Nanobody design against crossover junction endodeoxyribonuclease RuvC

Target, RuvC: MRILGIDPGLARVGYGLIDTGPPQSLVDCGMIQTAAGQPEGDRLVEIARDLRWIVRRWRPQLASVEKFFFYRSSTTISVVQARGVVMMTLARLRVPVVEFPPMQIKLALTGSGHADKQEVLEAVMRELALELPPRPDDAADALAVALTGWFQR

Starting nanobody, numbered sequentially along the chain like the target: QVQLQESGGGLVQPGGSLRLSCAASGSTSSIVFTGWYRQDPGKGRELVALITSVGKTAYAGSVKGRFTISRDNAKNTVYLEMSSLKPEDTAVYYCNAETEVVVVSFEEFWGQGTQVTVSS

This is the structural model for those sequences.
């Protein structure tokens, strides 16, 4: 089974694709990046179109999306908007979605809901047998979300 | 509504070349992606190459450097130039198109397929 992990944001949307195991393996990872100088509507359209491209290129059977956590920063509105577009696009592409809060992702990968970013990265690398850390950081975060979708099925 | 017609398949020796064509008709101005997929017996369809209406391309790793996707907007036709063909490239090749009328209002269309056979 192929799982697409998503870490939403307006400026940067992390994505990670895995094939389930055992052993699970990396298919692709990266980010969708939009420019802050563009109108917000155009940035959201760009996210939808780029996500559709990724889904059509790799045709995942499941999407695993990081669940929004309300008390985060002044950028909360833009993250919610970007997440809404991601969710709507996946629904239109008929990709089933599961959602996980950050603490559950950390717990699934490391055994601790309070793990730091380095501990999560090391777990991702171990689970996918990676020799080099995925870059950018958003891609590594999205792979953690994808692996959680596999582990918490 | 979009209809897709594939052509150009056939029998070729290893190391040979073929050019597949996918001619689109109907509501072609709304097409945003066109792609080639291939299917081995008993397996699902896998992406071979993908092209956008603005010329962005992607390739499967197994065909990169050997296959080229291109489009001719005047003819509403997308091509797959296949070179250095191997027996492993033997499959039914399907054309696929996706339309967009407004953001997230899109449909997917498939051709009937064309057989490519690479025989040693």
């Amino acid at each position: 089974m192929r799982i697409l992990g998503i870490d939403p944001g307006l400026a940067r949307v992390g994505y990670g694709l895995i094939d389930t195991g055992p052993p699970q393996s990396l298919v692709d990872c990266g980010m969708i990046q939009t420019a802050a100088g563009q109108p917000e509507g155009d940035r959201l359209v760009e996210i939808a179109r780029d996500l559709r491209w990724i889904v059509r290129r790799w045709r995942p059977q499941l999407a695993s999306v990081e669940k929004f956590f309300f008390y985060r920063s002044s950028t909360t509105i833009s993250v919610v908007q970007a997440r809404g577009v991601v969710m709507m696009t996946l629904a239109r592409l008929r990709v089933p979605v599961v959602e996980f809060p950050p603490m559950q992702i950390k717990l699934a990968l490391t055994g601790s809901g309070h793990a730091d970013k380095q501990e999560v990265l090391e777990a991702v690398m171990r689970e996918l047998a990676l020799e080099l850390p995925p870059r950018p950081d958003d891609a590594a975060d999205a792979l953690a979300v994808a692996l959680t979708g596999w582990f918490q099925r | 509504q979009v209809q897709l017609q594939e052509s150009g398949g056939g029998l070729v020796q290893p190391g040979g070349s073929l050019r597949l064509s996918c001619a689109a008709s109907g509501s072609t101005s709304s097409i945003v992606f066109t792609g080639w997929y291939r299917q081995d017996p008993g397996k699902g369809r896998e992406l071979v190459a993908l092209i956008t209406s603005v010329g962005k391309t992607a390739y499967a790793g197994s065909v990169k450097g050997r296959f080229t996707i291109s489009r001719d907007n005047a003819k509403n036709t997308v091509y797959l130039e296949m070179s250095s063909l191997k027996p492993e490239d033997t499959a039914v090749y399907y054309c696929n198109a996706e339309t967009e009328v407004v953001v997230v209002s899109f449909e997917e269309f498939w051709g009937q397929g064309t057989q490519v056979t690479v025989s040693s």

All structures and binding outcomes here are computed predictions, and none comes from an assay.

Round 1 mutates the starting design, the first template, with T99V and F106W in CDR3. Put simply, the pair is predicted to make the binder stick less tightly. In the template, F106 packs against target R52, R92 and L93, while T99 only grazes target R52. The mutant cannot be placed on the target with confidence. Tryptophan may be too large for the phenylalanine's site, but either mutation could be responsible, and both are dropped.

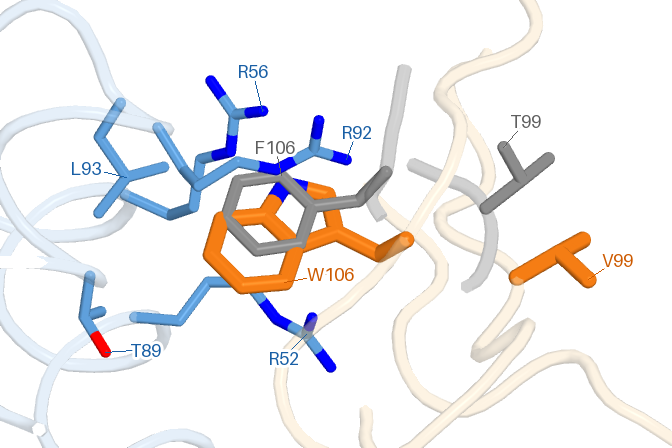
T99V and F106W near target R52, R92 and L93, with old side chains in gray, new ones in orange and target residues in blue. Dashes in these pictures mark polar contacts in a single prediction; the text counts only contacts that most of the models share.

Round 2 makes T57I in CDR2. Predicted binding is better than that of the template. The threonine just brushes target W53 and the isoleucine keeps no consistent contact with the target, so the contacts do not explain the gain. T57I joins the template.

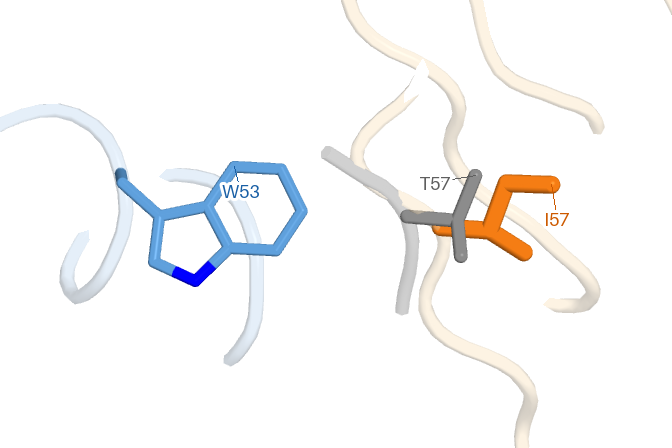
T57I with target W53.

Round 3 tests S53T, also in CDR2. The predicted verdict is a gain. Neither serine nor threonine touches the target steadily. The added methyl might help settle the loop, though that is conjecture. S53T is carried forward.

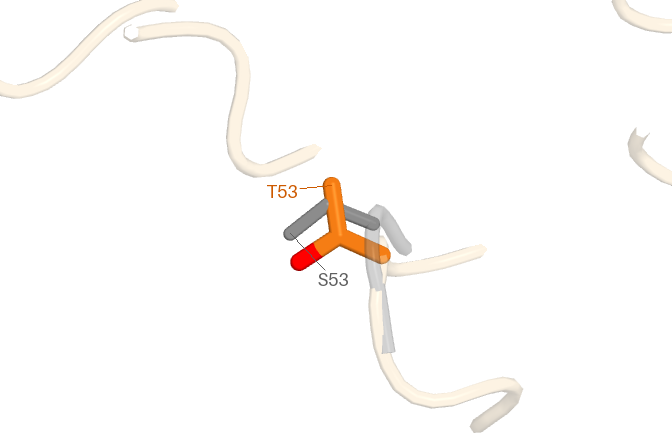
S53T, with no target residue close enough to be drawn.

Round 4 pairs F33L in CDR1 with F106D. The pair is worth a look because it severely impairs predicted binding. Binder F33 normally lies against target R52, W53 and R56, and F106 against target R52, R92 and L93. With both rings gone, no reliable pose emerges. Flat aromatic faces suit arginine and tryptophan neighbors, and a small leucine or charged aspartate probably cannot replace that packing, although the two effects are not separated. The template stays.

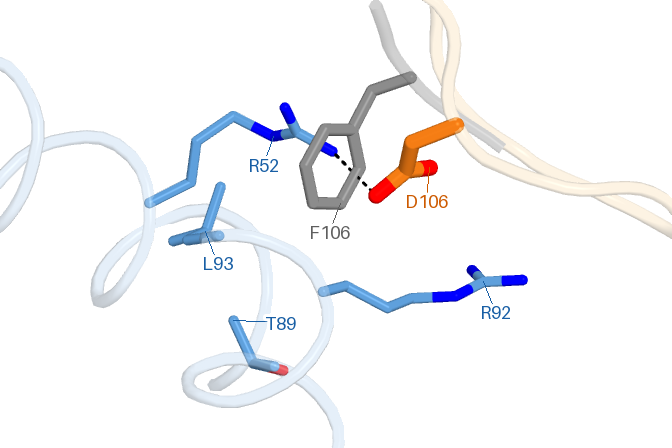
F106D near target R52, T89, R92 and L93.

Round 5 makes K56W in CDR2. This single mutation is expected to make the binder stick far less tightly. Binder K56 rests against target W53, whereas the tryptophan variant has no dependable placement. The position seems to prefer a slender, flexible, positive side chain to a bulky neutral ring. Lysine is retained.

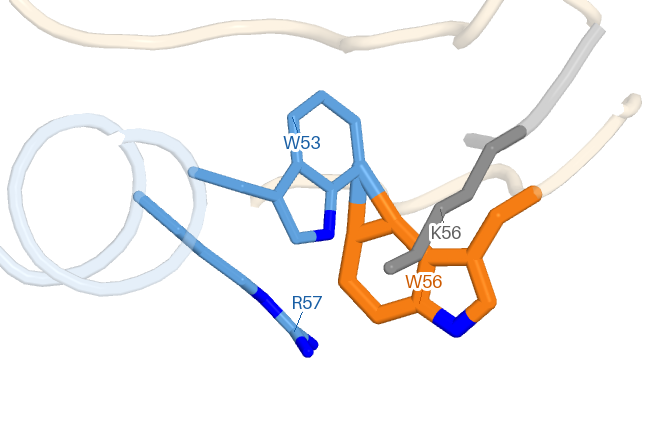
K56W near target W53 and R57.

Round 6 tries V32W in CDR1. Modelled binding is on par with that of the template. The valine hardly reaches target R52, while the tryptophan packs against target R49. Binder T99 also gains a backbone hydrogen bond to target R52, but binder E98 stops packing against that arginine. These changes may cancel out, and V32W is not adopted.

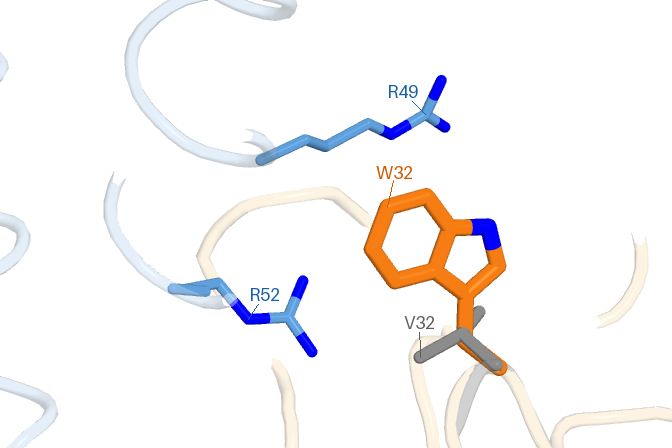
V32W with target R49 and R52.

Round 7 combines A58T in CDR2 with E108D in CDR3. The computed verdict is a large loss. In the template, A58 sits against target W53 and R57, and E108 forms salt bridges with target R56 and R59. The mutant's pose is uncertain. A branched threonine could crowd the first site, or the shorter aspartate could fall short of its arginines. Neither is kept.

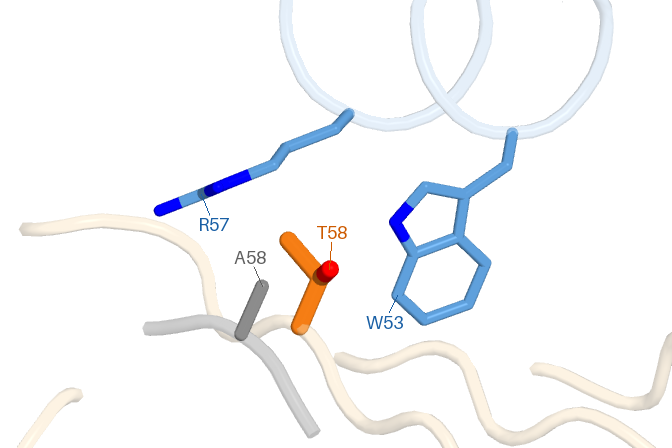
A58T near target W53 and R57.

Round 8 brings E98D and V104S into CDR3. These are worth a look because together they improve predicted binding. D98 keeps the glutamate's salt bridges to target R52 and R56 while giving up its packing against them. S104, like the valine, touches target M88 and hydrogen bonds through its backbone to target R92, a bond that needs no particular side chain. No new contact accounts for the gain, and neither mutation can be credited alone. Both enter the template.

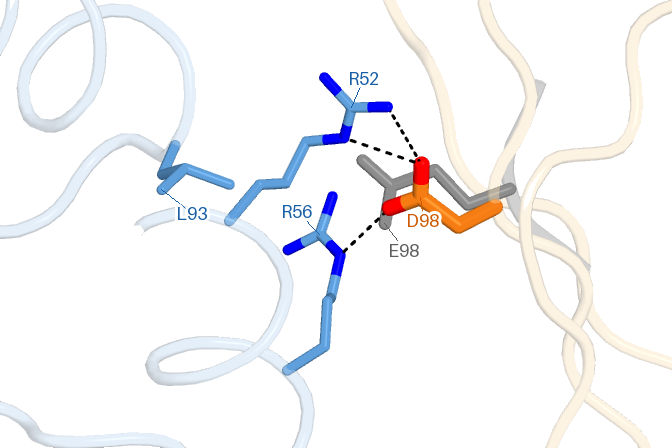
E98D with target R52, R56 and L93.

Round 9 makes A58I and E100D, the latter in CDR3. Put simply, the binder is predicted to hold the target much less tightly. No trustworthy pose remains to show what becomes of A58's packing on target W53 and R57, or of E100's salt bridges to target R49 and R52. A second failure with a branched residue at binder position 58 suggests limited room there, but again an acid is shortened at the same time. Both mutations are discarded.

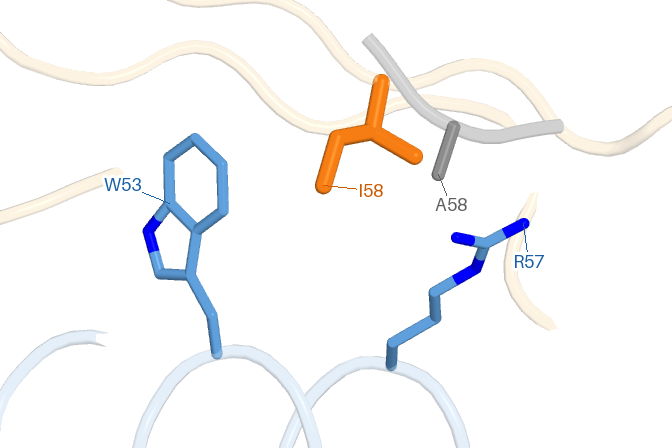
A58I near target W53 and R57.

Round 10 tries F33E with D98F. Expected binding is far worse than that of the template. Binder F33 supplies a ring and D98 a negative charge, both next to target R52 and R56. Exchanging those roles leaves the complex without a confident model, suggesting that the two chemistries are not interchangeable between these positions. The template is unchanged.

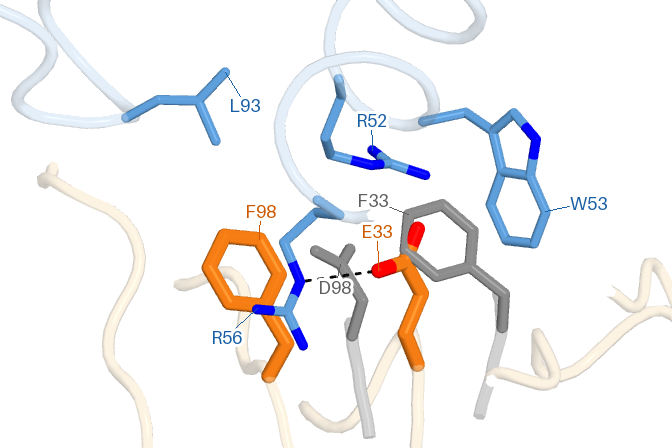
F33E and D98F near target R52, W53 and R56.

Round 11 tests T52S in CDR2. The prediction comes out as a gain. Serine packs against target W53 just as threonine does, but its surroundings shift. Binder K56 gains a salt bridge to target D50, and D98 takes up packing against target R56 as F33 lets go of it. Removing the methyl may let the loop sit more favorably around target W53. T52S is kept.

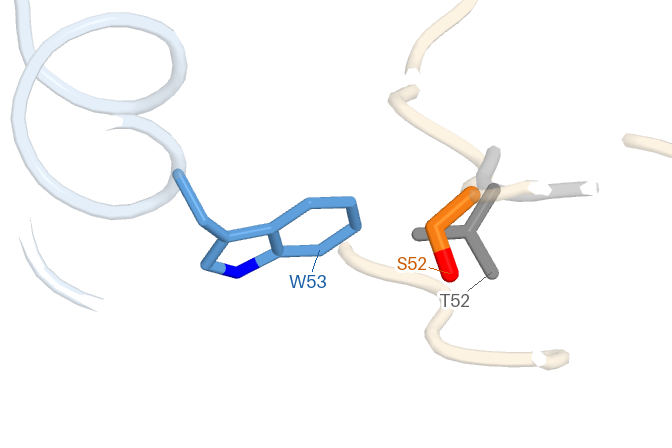
T52S with target W53.

Round 12 makes L50N in CDR2. It deserves a look because it impairs modelled binding. The leucine spans target W53, R56 and R57, while asparagine reaches only W53. Binder D98 also loses its packing on target R56. F33 regains that contact and binder Y59 adds a backbone hydrogen bond to target R57, but these apparently do not make up for the missing nonpolar surface. Leucine stays.

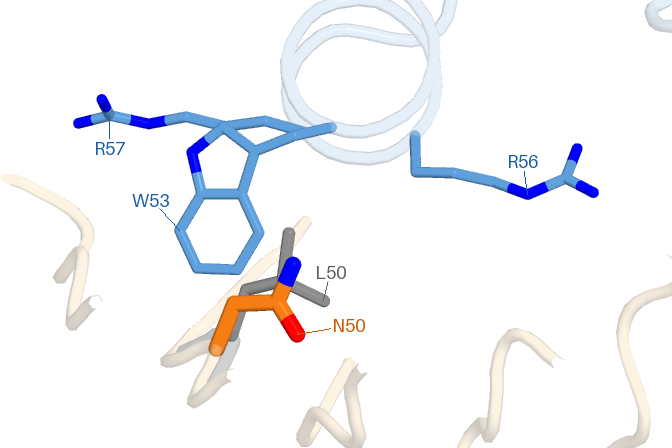
L50N with target W53, R56 and R57.

Round 13 tries L50V at the same position. Valine is predicted to make the binder stick far less tightly. It too touches only target W53, and F33 again replaces D98 in packing against target R56. Since valine is nonpolar, hydrophobicity alone seems insufficient, and leucine's reach probably matters. Unlike asparagine, valine brings no hydrogen bond from binder Y59, which may contribute to the larger loss. The mutation is dropped.

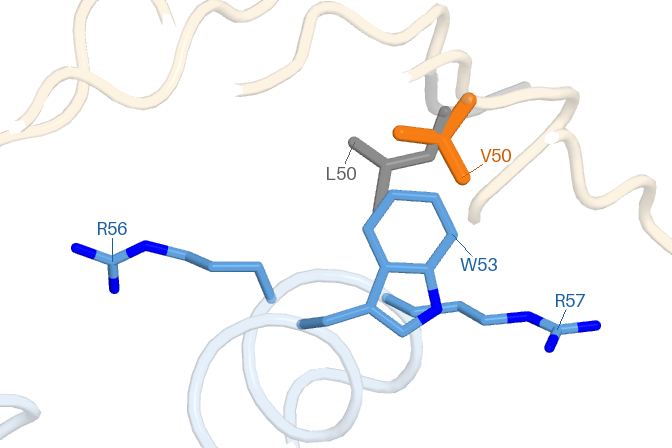
L50V with target W53, R56 and R57.

Round 14 makes I51V in CDR2. Computed binding is about level with that of the template. Both side chains make only glancing contact with target W53, which may be why trimming one carbon matters so little. Binder F33 recovers its packing on target R56 without a clear benefit, and the template keeps isoleucine.

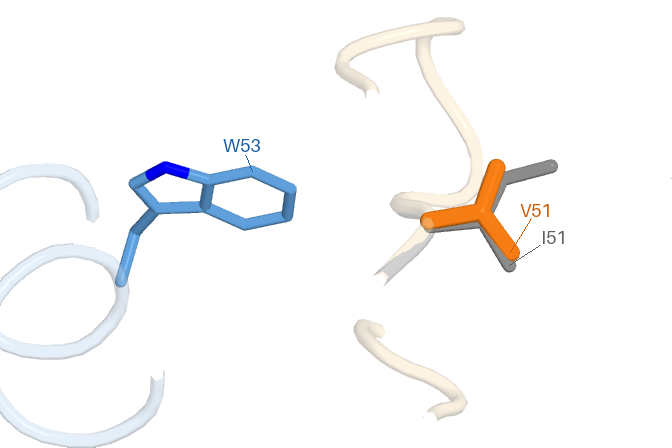
I51V with target W53.

Round 15 combines K56R and A58S. The predicted verdict is a gain. Binder R56 preserves the lysine's salt bridge to target D50 and its packing on target W53. Where alanine simply rests against target R57, S58 hydrogen bonds to it, and binder Y59 adds a backbone hydrogen bond to the same arginine. F106 loses a backbone hydrogen bond to target R92. The new bonds plausibly outweigh that loss, though neither mutation is tested alone. Both are adopted.

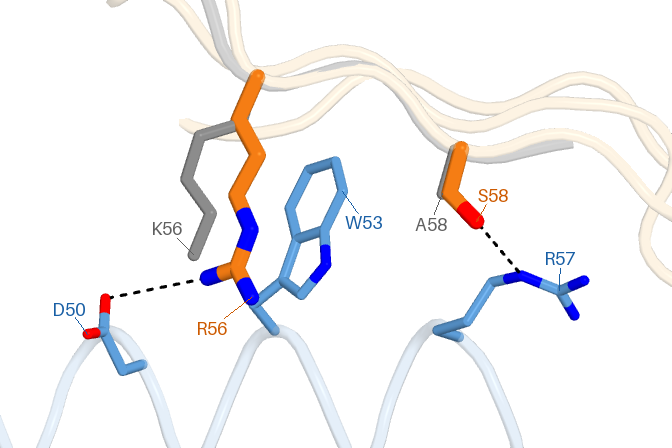
K56R and A58S with target D50, W53 and R57.

The best design carries T52S, S53T, K56R, T57I, A58S, E98D and V104S. It is predicted to bind far better than the starting nanobody, with a confidently modelled interface.

Final sequence: QVQLQESGGGLVQPGGSLRLSCAASGSTSSIVFTGWYRQDPGKGRELVALISTVGRISYAGSVKGRFTISRDNAKNTVYLEMSSLKPEDTAVYYCNADTEVVVSSFEEFWGQGTQVTVSS

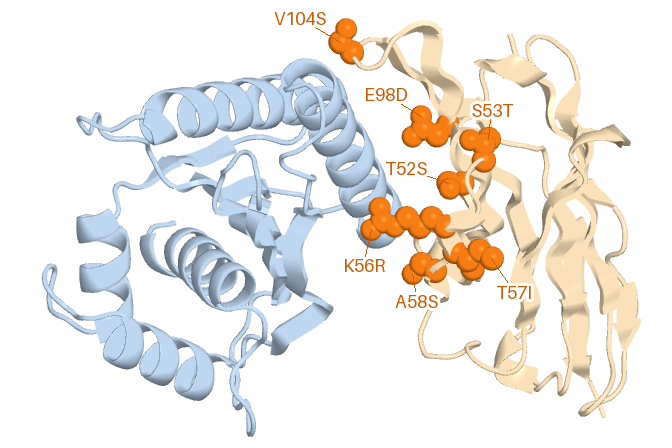
The final complex, with the target in pale blue, the binder in pale orange and side chains that differ from the start as orange spheres.

On this largely helical, arginine-rich face of RuvC, the predictions favor binder acids at positions 98, 100 and 108, which pair with target R49, R52, R56 and R59. Around target W53 they favor phenylalanine at binder position 33, leucine at 50, serine at 52, and a long positive side chain at 56 that also reaches target D50. A small serine at binder position 58 suits target R57. Binder F106 covers target R52, R92 and L93, and the backbone of binder residue 104 bonds to R92. Binder Y37, L47 and V103 also make contacts but are never varied.

The clearest things to avoid, according to the predictions, are a shorter side chain at binder position 50 and tryptophan at 56. Replacing F33, D98 or F106 with different chemistry, enlarging F106, branching position 58 and shortening E100 or E108 also look unfavorable, although that evidence comes only from paired mutations.